User: The target is 3-dehydroquinate dehydratase from Alphaproteobacteria: MNDILVINGPNLNMFGKREPEIYGADTLADYEAKIDALCSELGKTCGFFQSNHEGELVTVIQNAVRAGTEDAARAIVINAAAYTHTSIAMRDALSLFLGPKIEVHVSNVMKREQFRHQSFISAVCDGIIVGLGVNSYLLAVRAANDLLDQS

The starting design is a 68-residue minibinder: MRIVDLTIEYTRIPAFDDDDDDDDGTLDVAIATYRYEGDDKEKKMVVGVDPDDEEYIEEFFNGVLNVN

Folding the sequences together gives this model.
Amino acid sequence: MNDILVINGPNLNMFGKREPEIYGADTLADYEAKIDALCSELGKTCGFFQSNHEGELVTVIQNAVRAGTEDAARAIVINAAAYTHTSIAMRDALSLFLGPKIEVHVSNVMKREQFRHQSFISAVCDGIIVGLGVNSYLLAVRAANDLLDQS
Amino acid sequence: MRIVDLTIEYTRIPAFDDDDDDDDGTLDVAIATYRYEGDDKEKKMVVGVDPDDEEYIEEFFNGVLNVN
């Protein structure tokens, strides 16, 4: 069981490999290392999952609900990427998870058209953090940690 | 779903990954506080902003947060 499960949707495995002048040079592994260091500082365990496949993302969310299992989580930080705008299936899965849920996006102001599309994820999350690069995740982890400590 | 009671605070927060010598260690953000009509639960959205983007930010929050 992880205290915080960080879920990354399609194409996010390409961080640091495409357009580094726009998205920075950090890879997904670099993001995960920074997030894990913060979770350790906070006394929380973090897990990570990335997939390009909607069904796998649905399943990992469902597995996070199952208390007492290795796949269970207390909170979710999720970047659904393109599925943010299309996946009712992921929204429905997230609705089953009763712990804190924070939605994140890395993209800056130059990607604001992506943010003009309706999000299927935002309404089932406790908060949303966008446009701060890796700091979107780091802030989300701090928010999730605070919500877990309040319960 | 329609948001109500939207307030927007423009502020600076500490950067947690400060690798750039030109960065003063802070991030410019807009913080929306809102709720959905018929729901008492307060929600927050944090978005990074360039100082020149403030004129579009209210339209941005309404576009993202209002759900059919």

Where does it sit?

Reply: The binder's third strand pairs with the target's edge strand, through backbone hydrogen bonds from Lys44, Val46 and Gly48 to target Ile128 and Val130. To one side, a binder loop and the second strand cover target Leu132 and the helix bearing Asn135, Leu138 and Leu139. To the other, the binder's helix faces a target stretch around Phe115. All structures and binding outcomes here come from computation, not measurement.

User: Is Asp17Glu + Leu27Gln likely to strengthen binding?

Reply: No, it probably weakens it. In the binder's loop, Glu17 keeps the salt bridge to target Lys34 and also reaches Leu138. On the second strand, Gln27 only grazes target Leu132 and Asn135, where leucine packs. Losing that hydrophobic cover is a plausible cost, though the two mutations are not separated.

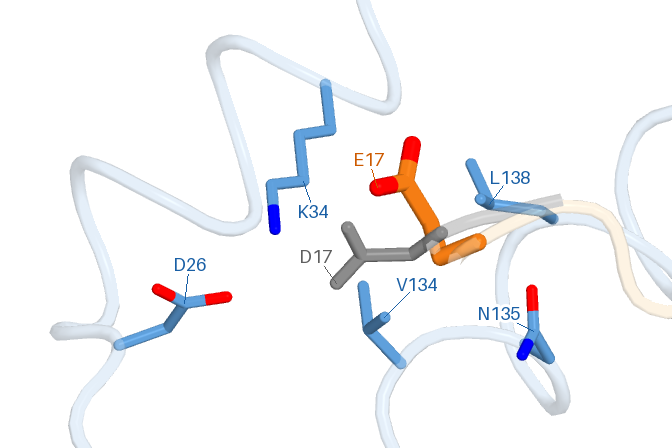
Asp17Glu near target Lys34, Val134 and Leu138, with the old side chain gray, the new one orange and target residues blue. Dashes in these pictures mark polar contacts in a single prediction; the text counts only contacts that most of the models share.

User: True or false: Ile13Val binds less tightly than the starting design.

Reply: False; predicted binding is roughly equal. Both side chains on this first-strand position just brush target Leu139, so removing a methyl group seems to cost little.

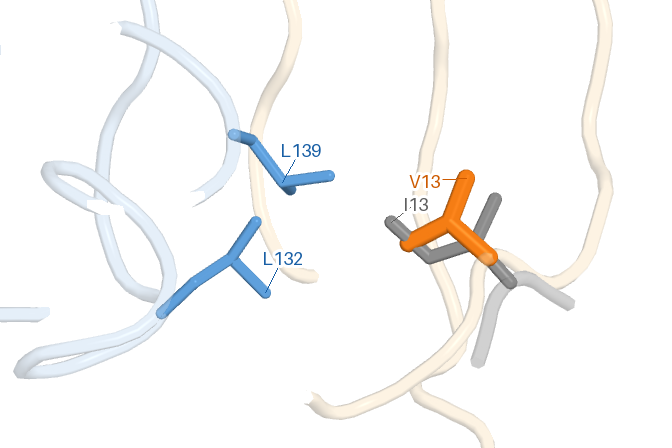
Ile13Val beside target Leu132 and Leu139.

User: Is Phe16Leu worth pursuing for binding?

Reply: Yes, it is predicted to bind better and becomes the current lead. Either loop residue packs against target Leu138, Leu139 and Arg142, with a backbone hydrogen bond to Asn135. The unchanged partners don't explain the gain, but a smaller aliphatic group may fit this helix face more comfortably than a ring.

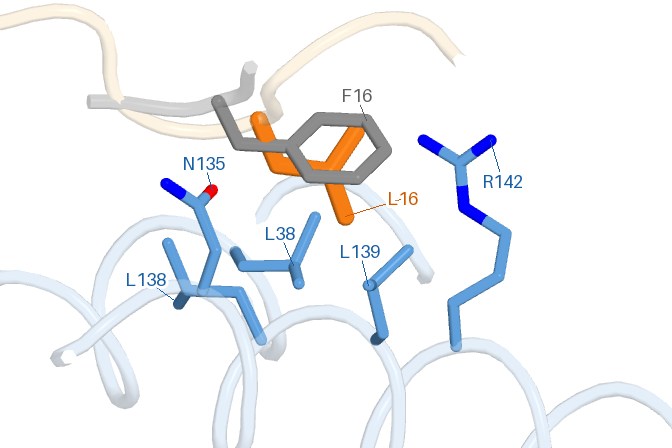
Phe16Leu among target Leu38, Asn135, Leu138, Leu139 and Arg142.

User: Is Val46Ile likely to strengthen the current lead's binding?

Reply: No, it is probably neutral. Both are beta-branched residues suited to a strand, and both rest on target Ile129 while their backbone pairs with Ile128 and Val130. The extra methyl finds no new partner.

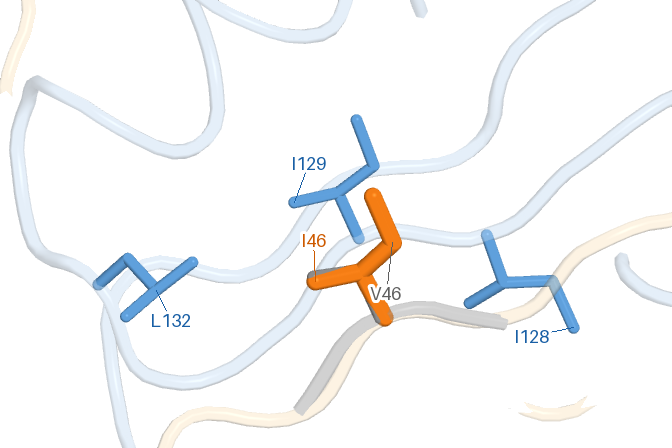
Val46Ile near target Ile128, Ile129 and Leu132.

User: True or false: Val67Thr binds less tightly than the current lead.

Reply: False; modelled binding is about the same. Near the binder's C-terminus, valine skims target Gln118 and Ser119, and the similarly shaped threonine skims Ser119 and Ala123. Binder Asp53 picks up target Met110, with no evident benefit.

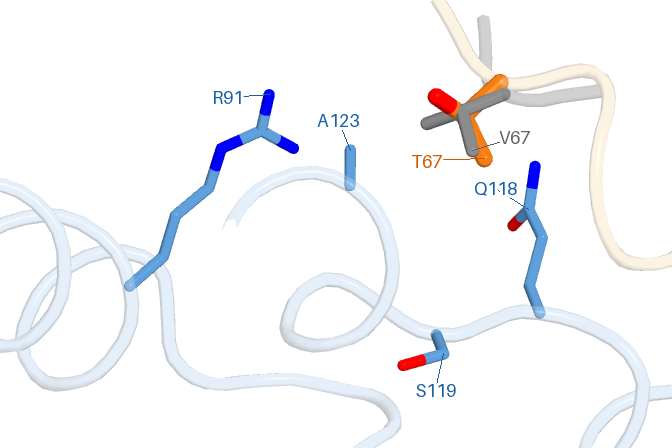
Val67Thr near target Gln118, Ser119 and Ala123.

User: Is Tyr34Met worth pursuing?

Reply: No, it is predicted to bind worse. Both residues on the second strand hardly reach target Ile128, but other contacts shift. Binder Tyr36 leaves target Ala123, and binder Lys41 loses its salt bridge to Asp126. New contacts from binder Lys43 and Tyr56 apparently don't compensate. The ring may help hold its neighbors in place.

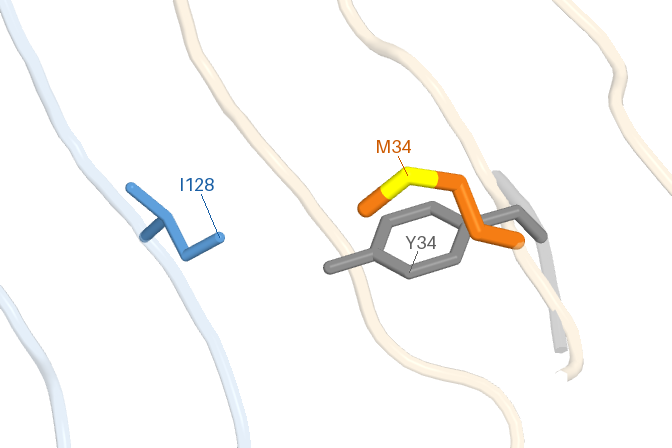
Tyr34Met beside target Ile128.

User: Is Asp19Phe + Leu27Ile likely to strengthen binding?

Reply: No, it probably weakens it. Phe19 gives up the loop's Asp19 salt bridge to target Lys34 and finds no stable partner. Ile27 keeps target Asn135 but loses Leu132, and binder Leu16 slips off Arg142. Binder Glu59 gains a salt bridge to target Arg116, yet this mutant cannot show which mutation causes the net loss.

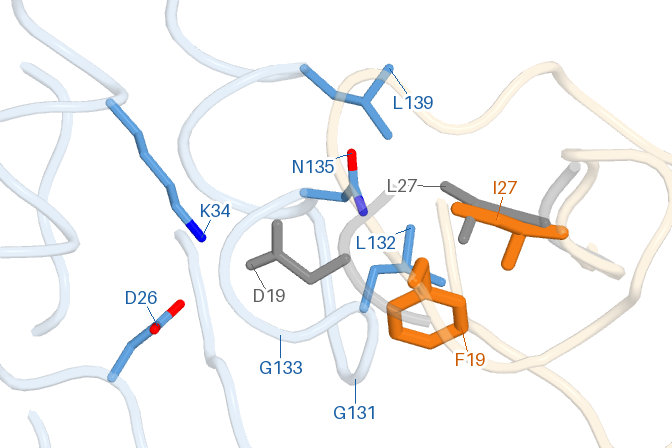
Asp19Phe + Leu27Ile with target Asp26, Lys34, Leu132 and Asn135.

User: True or false: Leu27Val binds less tightly than the current lead.

Reply: True, it is predicted to bind less tightly. Valine holds target Leu132 but loses Asn135, and binder Leu16 again leaves Arg142. This isolates position 27 and suggests that leucine's length and shape let it span both target residues.

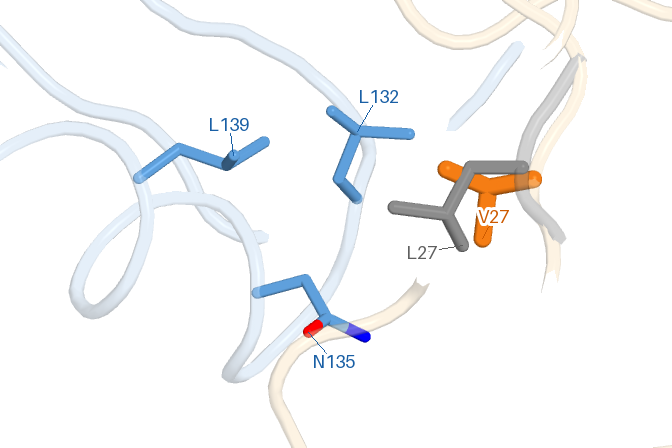
Leu27Val near target Leu132, Asn135 and Leu139.

User: Is Lys43Tyr + Asp50Tyr worth pursuing?

Reply: No, its computed binding is worse. On the third strand, Lys43 donates hydrogen bonds to the backbone of target Ala123 and Cys125, whereas Tyr43 merely leans on Asp126. Loop position 50 only brushes target Lys111 either way. Binder Met1 and Val47 also lose their packing on target Ala123 and Val130. Losing the lysine's amine is a reasonable but unisolated explanation.

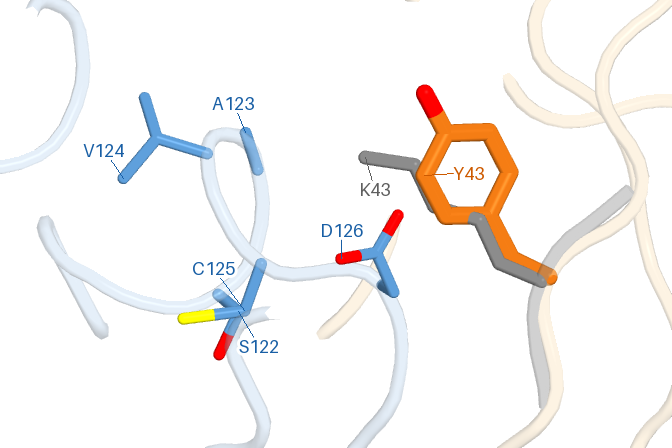
Lys43Tyr beside target Ala123, Cys125 and Asp126.

User: Is Asp19Gln likely to strengthen binding?

Reply: No, it is probably neutral. Glutamine turns the salt bridge to target Lys34 into a hydrogen bond, and removes a negative charge close to target Asp26. The lost attraction and relieved repulsion may cancel.

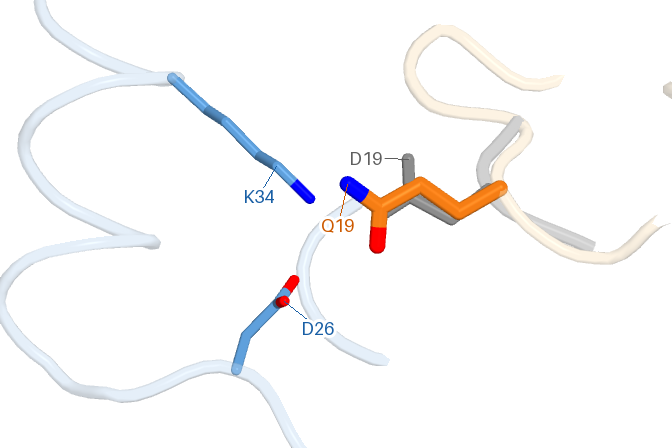
Asp19Gln with target Asp26 and Lys34.

User: True or false: Asp19Pro binds less tightly than the current lead.

Reply: False; expected binding is roughly equal. Proline makes no lasting target contact, and binder Asp17 also loses its salt bridge to target Lys34 and its closeness to Asp26. These charged contacts seem to add little overall.

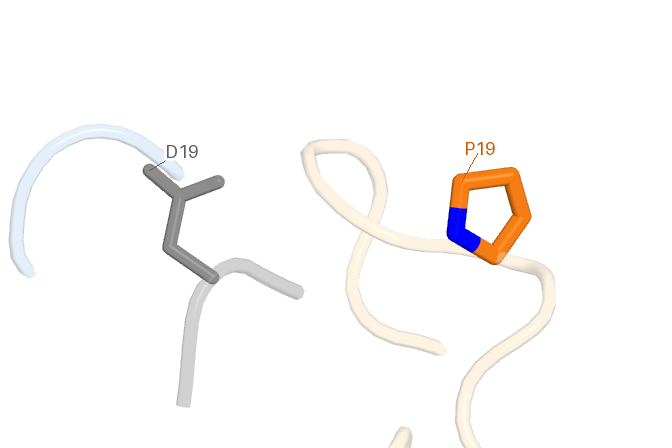
Asp19Pro with the old binder laid onto the new pose, and no target residue near enough to draw.

User: Is Leu16Val worth pursuing?

Reply: Not for binding, which is predicted to be unchanged. Valine keeps the packing on target Leu138, Leu139 and Arg142 and the backbone bond to Asn135. That fits a preference for compact aliphatic residues here. Leu16 stays.

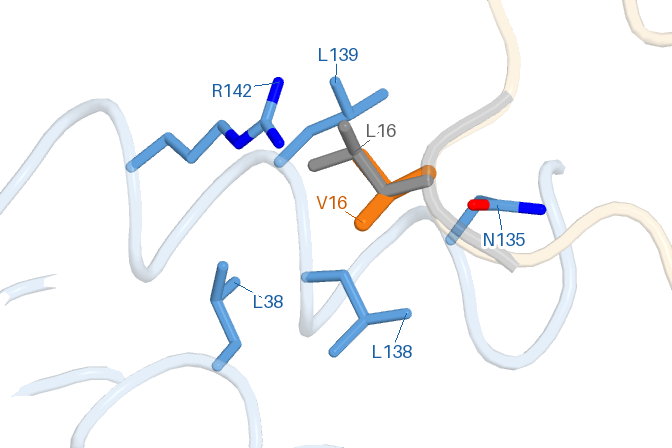
Leu16Val among target Leu38, Asn135, Leu138, Leu139 and Arg142.

User: Is Tyr34Lys likely to strengthen binding?

Reply: No, it probably weakens it. Lysine loses even the light touch on target Ile128. As with methionine, binder Tyr36 leaves Ala123 and binder Lys41 leaves Asp126, and now Met1 comes off Ala123 too. Two flexible replacements share these losses, suggesting that tyrosine supports this corner of the binder.

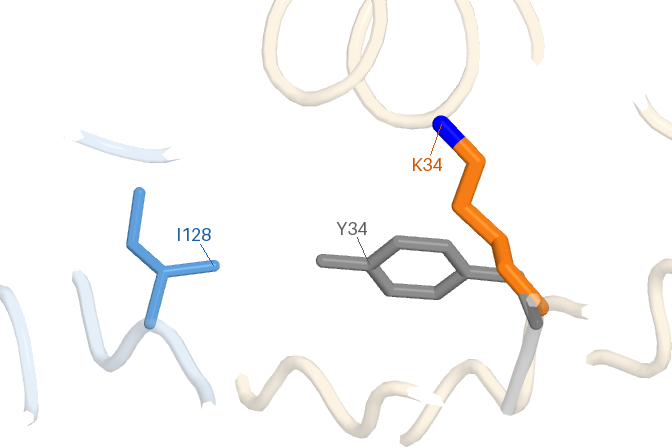
Tyr34Lys with target Ile128.

User: True or false: Asp18Pro binds less tightly than the current lead.

Reply: False; it is predicted to bind more tightly and becomes the current lead. Neither residue has a steady target contact, but binder Asp20 gains a hydrogen bond to target Asn135. Proline restricts the backbone, so it may settle this aspartate-rich loop into a useful shape.

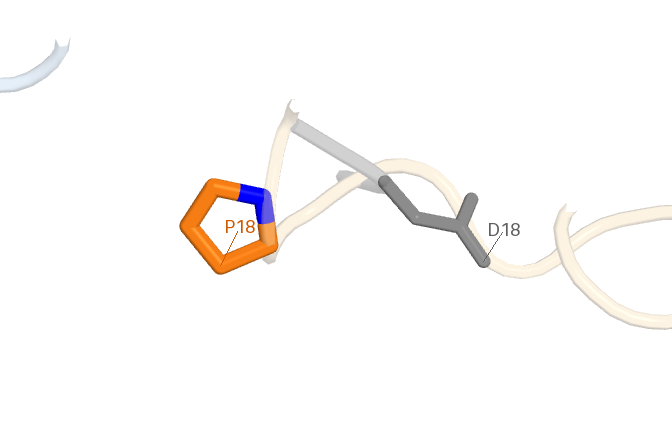
Asp18Pro with the old binder laid onto the new pose, and no target residue close enough to show.

User: Is Leu27Tyr + Phe60Gln worth pursuing?

Reply: No, it is modelled to bind worse. Tyr27 keeps target Leu132 and Asn135 and adds a hydrogen bond to the latter. On the binder's helix, Phe60 now lies against target Val109 and Met110, while polar Gln60 retains only Met110. That lost packing or tyrosine's bulk could be responsible.

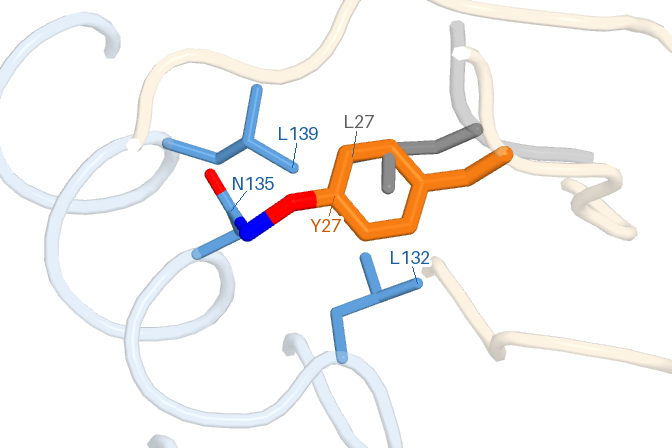
Leu27Tyr near target Leu132, Asn135 and Leu139.

User: Is Gly63Arg + Val64Phe likely to strengthen binding?

Reply: Yes, the predicted gain is large, and this becomes the current lead. Both original helix residues scarcely reach target His117. Arg63 now packs against it and hydrogen-bonds to it. Phe64 nestles among target Glu103, Val109, His117, Gln118, Ser119, Ser122 and Ile128, with backbone hydrogen bonds to His117 and Ser119. Binder Asp53 and Val67 gain target Met110 and Phe120 respectively, while Met45 loses Val130. Larger side chains appear to fill an underused part of the site, though the credit belongs to the pair.

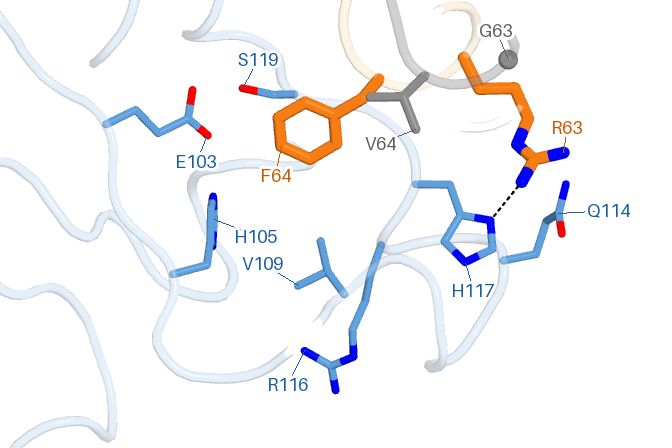
Gly63Arg + Val64Phe with target Glu103, Val109, His117 and Ser119.

User: True or false: Val47Leu binds less tightly than the current lead.

Reply: False; computed binding is roughly equal. Both third-strand residues pack on target Val130, and the longer leucine gains no further partner.

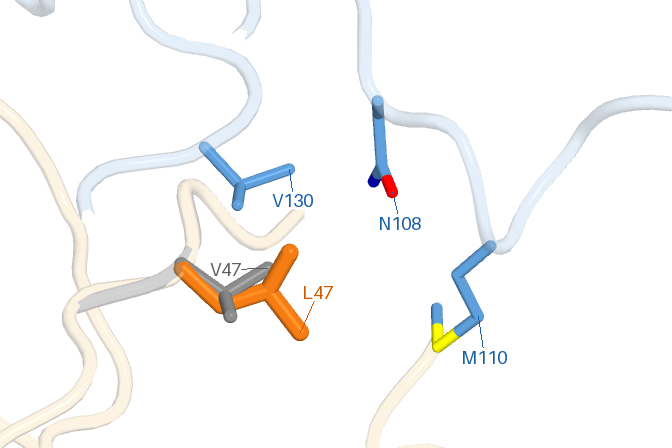
Val47Leu near target Asn108, Met110 and Val130.

User: Is Phe60Trp worth pursuing?

Reply: Not for binding; the prediction is about the same. The larger ring keeps target Met110 but trades Val109 and His117 for Lys111. Binder Phe64 gains Met110, while binder Val47, Gly48 and Asp53 lose contacts with Val130, Asn108 and Met110 respectively. The bulk seems to rearrange packing without improving it.

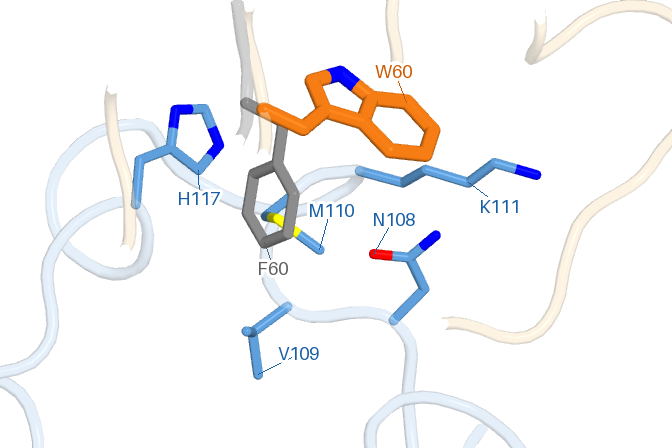
Phe60Trp among target Val109, Met110, Lys111 and His117.

User: Which design comes out best?

Reply: The one carrying Phe16Leu + Asp18Pro + Gly63Arg + Val64Phe, predicted to bind far better than the start and with a confidently modelled interface: MRIVDLTIEYTRIPALDPDDDDDDGTLDVAIATYRYEGDDKEKKMVVGVDPDDEEYIEEFFNRFLNVN

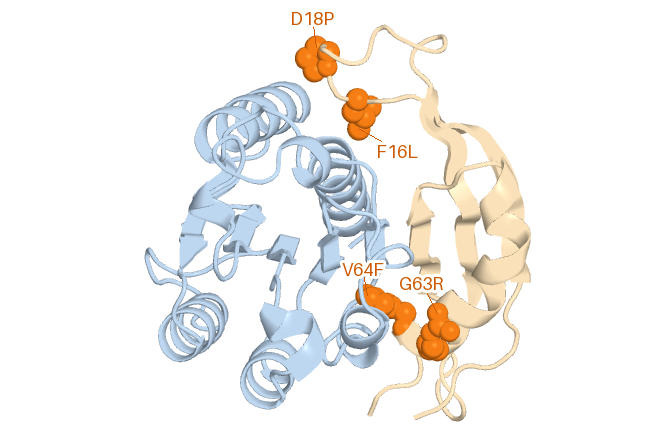
The final complex, with the target pale blue, the binder pale orange and side chains that differ from the start as orange spheres.

User: What does this target want from a binder?

Reply: The predictions favor a strand paired with target Ile128 and Val130, with hydrophobic packing on both flanks. Valine suffices at binder positions 46 and 47, and lysine at 43 supplies hydrogen bonds to the target backbone.

On the helix flank, the largest predicted gain comes from Arg63 and Phe64 together, engaging target His117 and the pocket around Val109 and Ser119. Either phenylalanine or tryptophan serves at 60, over target Met110.

On the other flank, they favor leucine or valine at 16 against target Leu138 and Leu139, leucine at 27 across Leu132 and Asn135, and proline at 18, probably for loop shape. The salt bridges to target Lys34 appear dispensable.

They argue against shortening Leu27, and every other replacement tried there also fares worse, though alongside a second mutation. Lys43Tyr and Phe60Gln likewise appear only in pairs with weaker predicted binding. Finally, they favor keeping Tyr34 over a flexible side chain, even though it hardly touches the target.